Sequence changes in a minibinder against a Martelella Tat pathway signal sequence domain protein

Target, the Tat pathway signal sequence domain protein from Martelella: MRQVIAVATAVNLLAGTAFAEVETTAKTVVQAKAVIALELNAAATTEKGCKLTFVVENGLTTPITSLKAEVALFNADGVVDRMTMLDFLDLPVGKRRVRQFELPGAPCESLSGLLLNDVKVCEGGGDQCAALIETRSKASIGFDG

Starting binder: MPYGYSLAGMRERMKALAEEGRLEELRRLFEERVAALEKFERSPYPGFSESFQRKIKRYYRRQARRLREAFAEIEAA

Predicted starting complex, target first:
């Protein structure tokens, strides 16, 4: 399972044409897939509940003037138990923003995962906005889309 | 403190059991959690729309698959 034909991964960079070894290895410029990246970057328990920190980035070529997403919350046992609306506000083209949300009433240890259910508002992202969202997590709580 | 039964928390617990040589406990932890996820996938969610219920069921299938992959990696190590 080791070394793959590193082909085709939408070949990332054109930094040079020296391909053989490990130095610079970009020979075709492949356009990156334009996405709206929603990353759960941290989750920290506070005295009032669980503070979620998201790093969000608009990889599209148009500004998003309003982004609101419905997220399902899974409790410590892994059972879905509530929904919440997260307002990511505006995302200018190519900008990365930090958004924080405090979920009241329970520590972060009471959550086992988040699931992006629906995009309720996406001004500037077009009719396909929900399909352009990619989710990821660097926190102990997963975030799936 | 691990976050309940999140995939990350399960991975940490399974790795710890493997490192301690507690292989029967590792297998039991894994099997019990997979069974729970499969049960959640089959459960009704009548307070949610049909499309959301499909997303929830897909979420549980995905979590079970990822947990099996993590167990296989840990078992092979």
């Amino acid at each position: 399972m080791r070394q793959v034909i590193a082909v085709a991964t939408a070949v990332n960079l054109l930094a040079g044409t020296a391909f053989a070894e490990v130095e610079t290895t970009a020979k075709t410029v492949v356009q990156a897939k334009a996405v709206i990246a929603l990353e759960l970057n941290a989750a920290a328990t506070t005295e009032k509940g669980c503070k979620l920190t998201f790093v969000v980035e608009n990889g599209l070529t148009t500004p998003i003037t309003s982004l609101k997403a419905e997220v399902a919350l899974f409790n410590a046992d892994g059972v879905v138990d509530r929904m919440t609306m997260l307002d990511f506000l505006d995302l200018p083209v190519g900008k990365r923003r930090v958004r924080q949300f405090e979920l009241p009433g329970a520590p972060c240890e009471s959550l086992s995962g988040l699931l992006l259910n629906d995009v309720k508002v996406c001004e500037g992202g077009g009719d396909q906005c929900a399909a352009l969202i990619e989710t990821r997590s660097k926190a102990s709580i997963g975030f799936d889309g | 403190m691990p976050y309940g039964y999140s995939l990350a928390g399960m991975r940490e617990r399974m790795k710890a059991l493997a490192e301690e040589g507690r292989l029967e406990e590792l297998r039991r932890l894994f099997e019990e959690r997979v069974a729970a996820l499969e049960k959640f996938e089959r459960s009704p969610y009548p307070g949610f729309s049909e499309s959301f219920q499909r997303k929830i069921k897909r979420y549980y299938r995905r979590q079970a698959r990822r947990l099996r992959e993590a167990f296989a990696e840990i078992e092979a190590a």

All structures and mutation effects below come from computational predictions of the interface, and none was measured.

1. The model said F40N greatly weakened the interface with the target. In the starting design, F40 on the binder's second helix lay against the target loop formed by D77, G78 and V79. With asparagine there, the binder could no longer be placed reliably. A phenyl ring can cover exposed backbone and a valine side chain, and the small polar amide probably could not replace that cover.

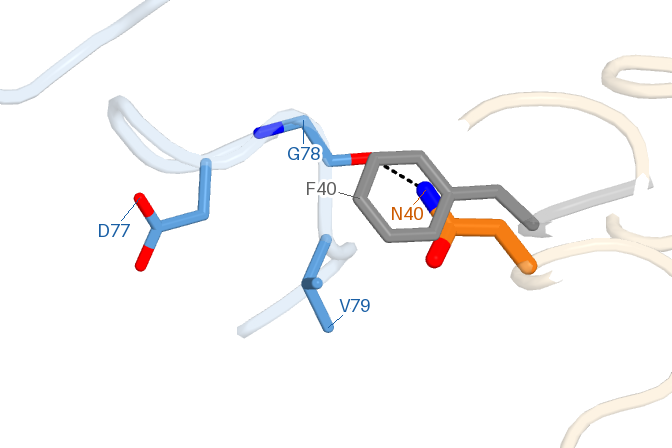
F40N, with the old side chain in gray, the new one in orange and target residues D77, G78 and V79 in blue. Dashes in these pictures mark polar contacts in a single prediction; only those that persist from model to model count as bonds in the text.

2. In silico, the K15R variant's affinity was on par with the parent's. Position 15, on the first helix, made no lasting contact with the target as lysine or arginine, and the swap preserved its charge. Elsewhere, binder K55 gained a hydrogen bond to the backbone of target L116, while binder F48 left target V80. The starting design remained the parent.

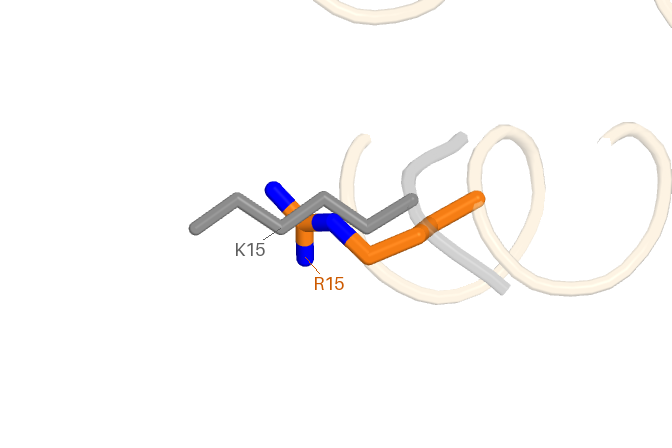
K15R, with no target residue near enough to be drawn.

3. With F40H/Y59R, the binder was predicted to bind much worse. Besides F40's contact with the target loop, the parent had Y59, on the third helix, resting on target F74, L115 and D144. The variant had no dependable binding pose. Both mutations made a contacting side chain more polar, and either could have caused the loss.

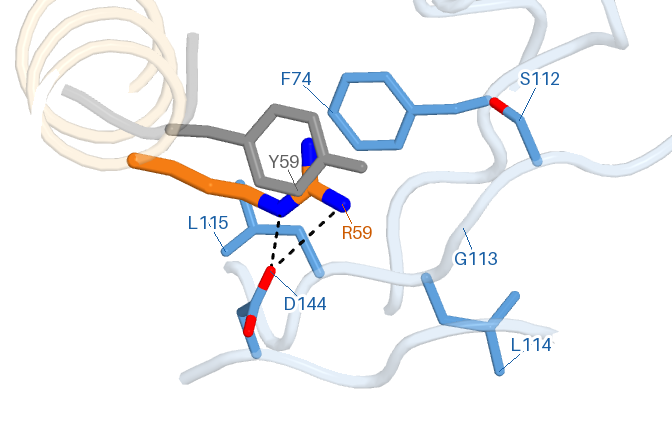
Y59R beside target F74, L115 and D144.

4. According to the model, Y59F sharply weakened the interface. Phenylalanine kept the ring that had met target F74 and L115 and removed only the hydroxyl, yet the complex became uncertain. This suggested that tyrosine's polar tip mattered, perhaps because it suited the surroundings of target D144. The parent showed no hydrogen bond from Y59, though, so its contacts did not fully explain the drop.

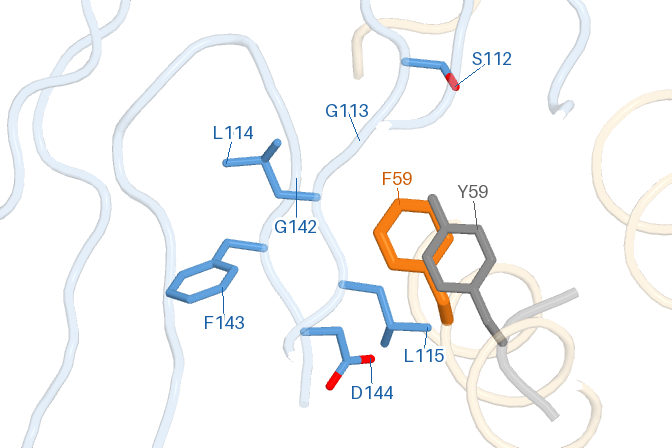
Y59F near target L114, L115, F143 and D144.

5. The computed affinity of A18L/S43E improved over the parent's. Neither position 18, on the first helix, nor position 43, in the loop after the second, had steady contact with the target before or after. Binder I56 picked up target F74, but binder F40 lost target G78, and binder Y45 and F48 lost target V80. These shifts offered no clear reason for the gain, and neither mutation could be credited alone. The pair was carried forward as the new parent.

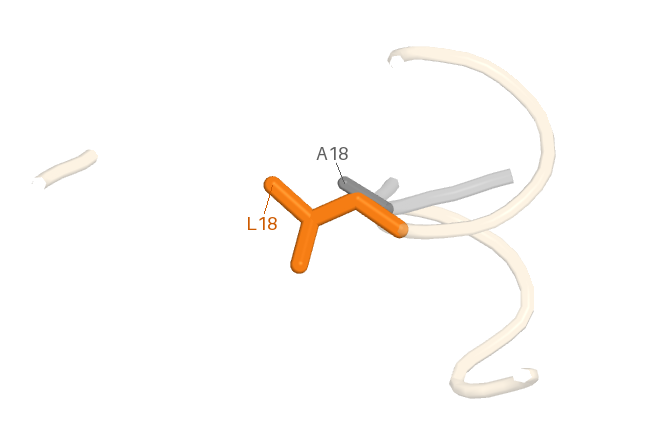
A18L, with no target residue within drawing range.

6. With I56L, the binder was expected to bind better. This third-helix position touched target F74 and V80 with either side chain. Around it, binder F40 returned to target G78, and binder Y45 and F48 returned to target V80. Leucine is as hydrophobic as isoleucine but branches farther from the backbone and is more at home in a helix, so it may have let the neighboring rings settle onto the target. I56L joined the parent.

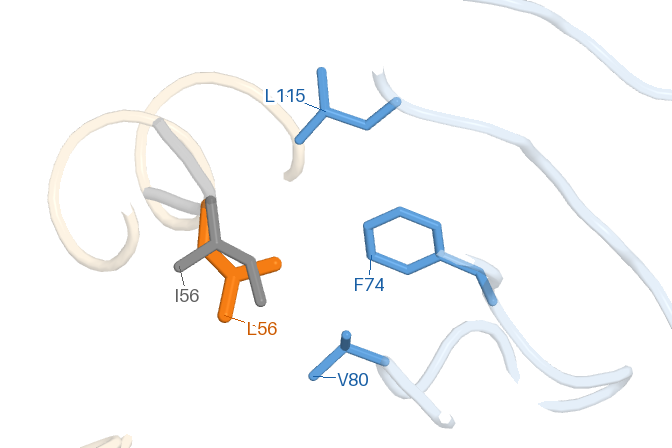
I56L against target F74, V80 and L115.

7. The model said P2I/R33S weakened the interface considerably. Position 2, near the binder's N-terminus, only grazed target E109 as proline or isoleucine. R33, on the second helix, had donated a hydrogen bond to the backbone of target D77, whereas serine made no lasting contact. Losing arginine's reach to that loop was the likelier cause, although the mutations were not tried separately.

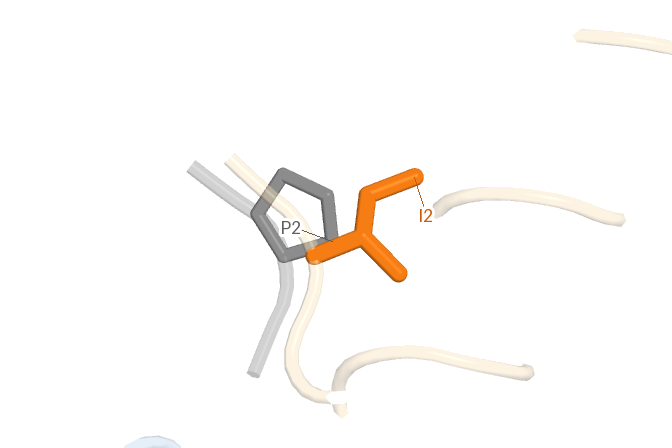
P2I, with no target residue close enough to show.

8. In silico, the Y59L variant's affinity fell far below the parent's. Tyrosine's contacts with target F74, L115 and D144 gave way to a complex the model could not settle on. Leucine might have seemed a natural partner for the first two, but it is shorter and lacks both ring and hydroxyl. As with Y59F, hydrophobicity alone appeared insufficient.

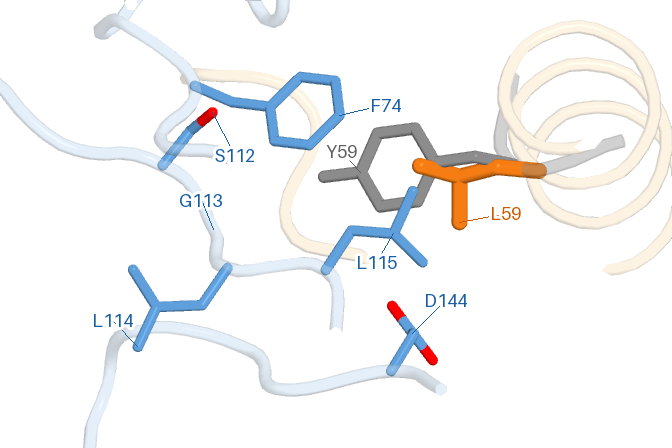
Y59L beside target F74, L115 and D144.

9. With S6E, predicted binding was much worse. S6, in the loop leading into the first helix, had sat against target S112, while glutamate only brushed S112 and G78. Binder Y3 also came away from target C108, E109 and S140, and a new hydrogen bond from binder K55 to the backbone of target L116 did not compensate. The longer side chain probably fitted poorly, and its charge may have been unwelcome near target D77.

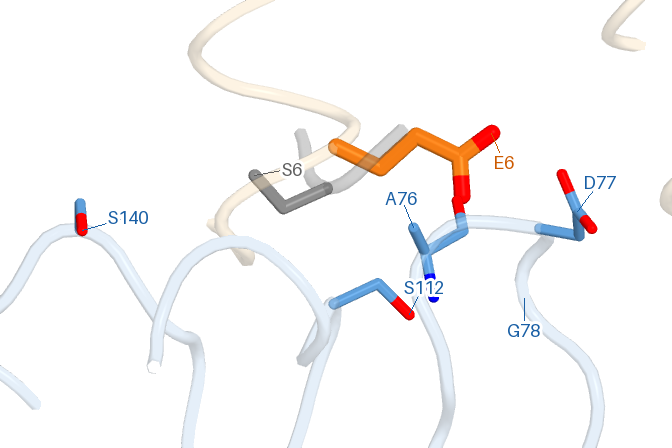
S6E among target D77, G78, S112 and S140.

10. The model said P2L/A8V weakened the interface, though less severely than S6E. Leucine at position 2 gave up proline's faint contact with target E109. Position 8, early in the first helix, still rested on target S140 as valine. Valine is bulkier and less favorable in a helix than alanine, which may have contributed, but the small contact changes did not identify a cause.

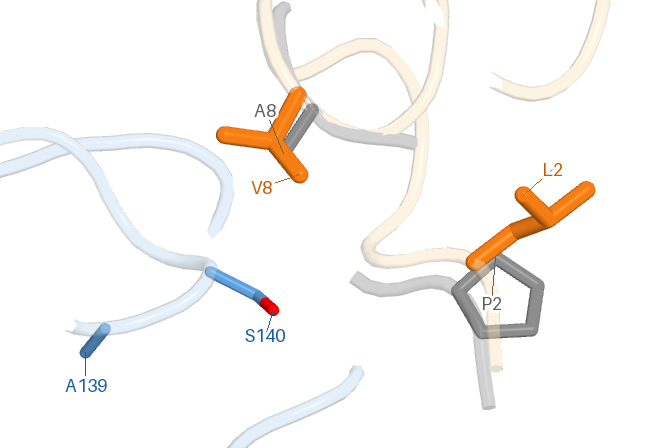
P2L/A8V, with target A139 and S140.

11. The computed affinity of K55R/Y59S declined steeply relative to the parent's. On the third helix, K55 had hydrogen-bonded to the backbone of target N117, one turn from Y59's contacts with target F74, L115 and D144. No trustworthy pose remained. Serine has a hydroxyl but none of tyrosine's reach or flat surface, and the earlier results at 59 made it the main suspect. The effect of K55R itself stayed unknown.

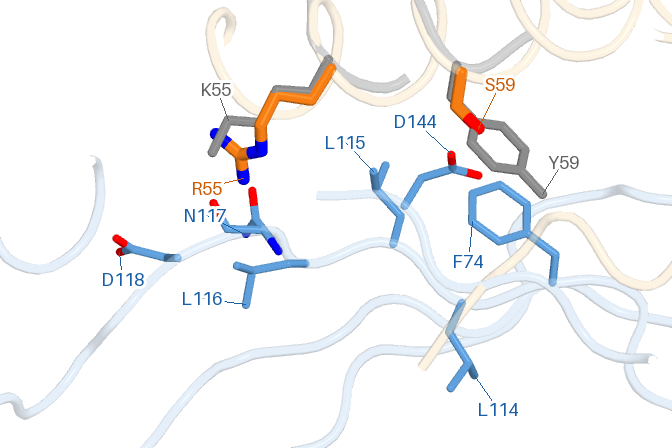
K55R/Y59S laid onto the parent's pose, near target F74, L115, N117 and D144.

12. With Y59Q, the binder was predicted to bind far worse, and its position on the target was again unresolved. Glutamine offered a polar end that could in principle pair with target D144, but no ring to lay against target F74 and L115. Together with Y59F and Y59L, this suggested that the site needed both aromatic bulk and a polar tip.

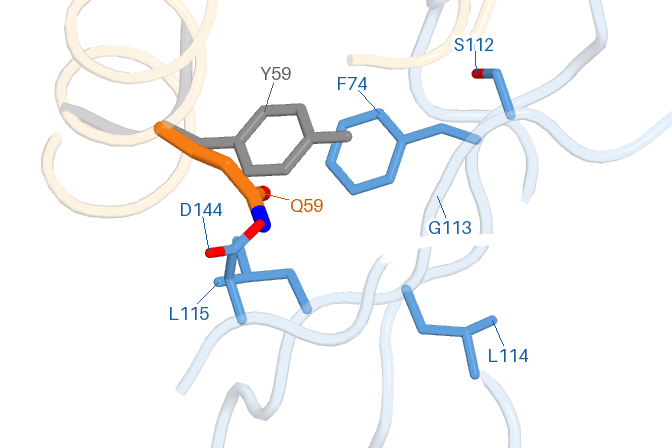
Y59Q superimposed on the parent's pose, beside target F74, L115 and D144.

13. According to the model, L7I strengthened the interface. Neither side chain at this first-helix position touched the target consistently, but the preceding loop rearranged. Binder Y5 gained contact with target A76 and a backbone-to-backbone hydrogen bond with target E109, and binder S6 bonded to the backbone of target S140. Meanwhile, binder Y3 released target C108, E109 and S140. Isoleucine's branching near the backbone may have favored this arrangement indirectly. L7I was kept in the parent.

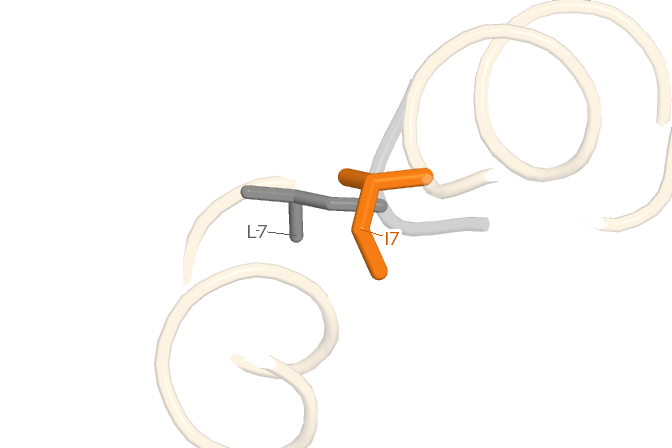
L7I, with no target residue near enough to appear.

14. In silico, the A8P/Y59R variant's affinity dropped well below the parent's. This time arginine at 59 did lie on target F74 and L115, and it formed a salt bridge with target D144. Proline at 8, however, scarcely reached target S140. The Y5 and S6 contacts gained with L7I disappeared, and binder Y3 went back to target C108 and E109. Proline may have distorted the start of the helix, and arginine may have been a poor stand-in for tyrosine. Either way, the salt bridge did not rescue the pair.

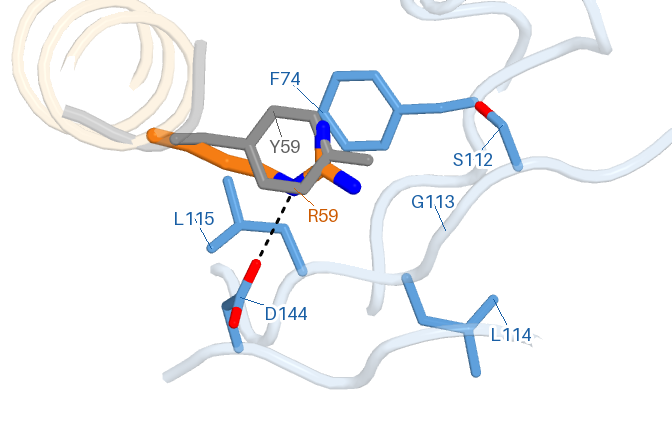
Y59R alongside target F74, L115 and D144.

15. With S6Y/Q63H, the binder was expected to bind much worse. Tyrosine at 6 lost serine's hydrogen bond to the backbone of target S140 and only skimmed target S112. On the third helix, Q63 had lightly touched target S112 and D144, and histidine now hydrogen-bonded to D144. The binder shifted, with its R62 gaining a salt bridge to D144 and its K55 a bond to the target L116 backbone. But binder Y5 lost target A76 and E109, and binder R33 lost its bond to the A76 backbone. Crowding at position 6 would fit the S6E result, although Q63H could not be ruled out.

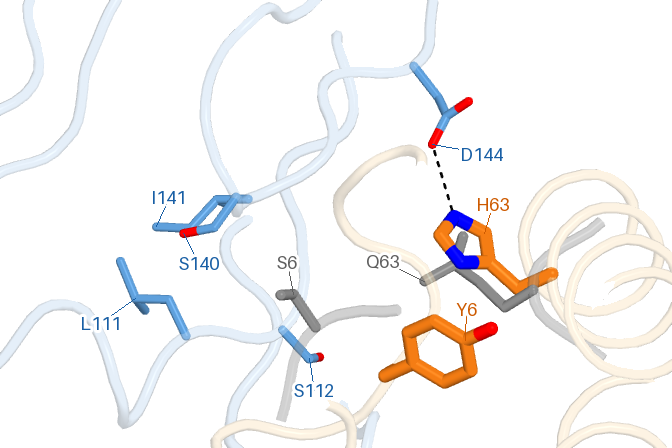
S6Y/Q63H, with target S112, S140 and D144.

16. The model said F52R greatly weakened the interface. F52, on the third helix, had covered target A72, V80, M83 and N117. Arginine left this largely nonpolar patch for a salt bridge with target E70, which also put it near the like charge of target K120. At the N-terminus, the Y5 and S6 contacts gained with L7I gave way to P2 and Y3 contacts around target E109. An ion pair beside a repelling charge was probably a poor trade for the ring's hydrophobic packing.

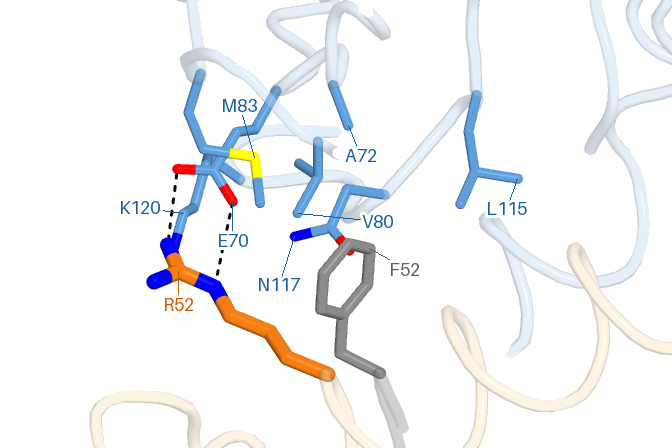
F52R with target E70, A72, V80, M83, N117 and K120.

The best design overall was the parent from trial 13, L7I/A18L/S43E/I56L, predicted to bind far better than the starting design and with a confidently modelled interface.

Final binder: MPYGYSIAGMRERMKALLEEGRLEELRRLFEERVAALEKFEREPYPGFSESFQRKLKRYYRRQARRLREAFAEIEAA

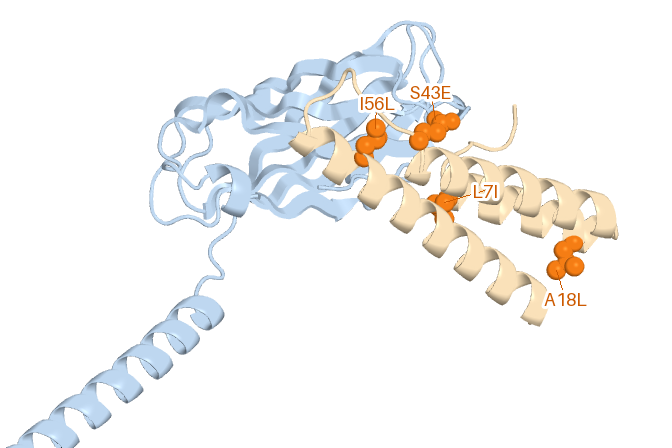
The final complex, with the target in pale blue, the binder in pale orange and side chains that differ from the start as orange spheres.

The predictions favored a hydrophobic, largely aromatic face against target A72, F74, V80, M83 and L115, supplied by binder F48, F52, L56, Y59 and Y60, with F40 covering target G78 and V79. Position 59 appeared to need tyrosine specifically, phenylalanine was preferred to the polar alternatives tried at 40 and 52, and leucine outdid isoleucine at 56.

Around that core, the favored design bonded mainly to the target's backbone: binder Y5 to E109, S6 to S140, R33 to A76, K55 to N117 and Y60 to G78. Binder R66 added a salt bridge to target D144. The results pointed to small residues at 6 and 8 and a long hydrogen-bond donor at 33, though the evidence for 8 and 33 came only from paired mutations.

The models argued against replacing Y59, putting bulk or negative charge at 6, and trading the ring at 52 for a salt bridge. The predicted gains came instead from a subtle change of shape in the hydrophobic core and from positions with no steady target contact of their own.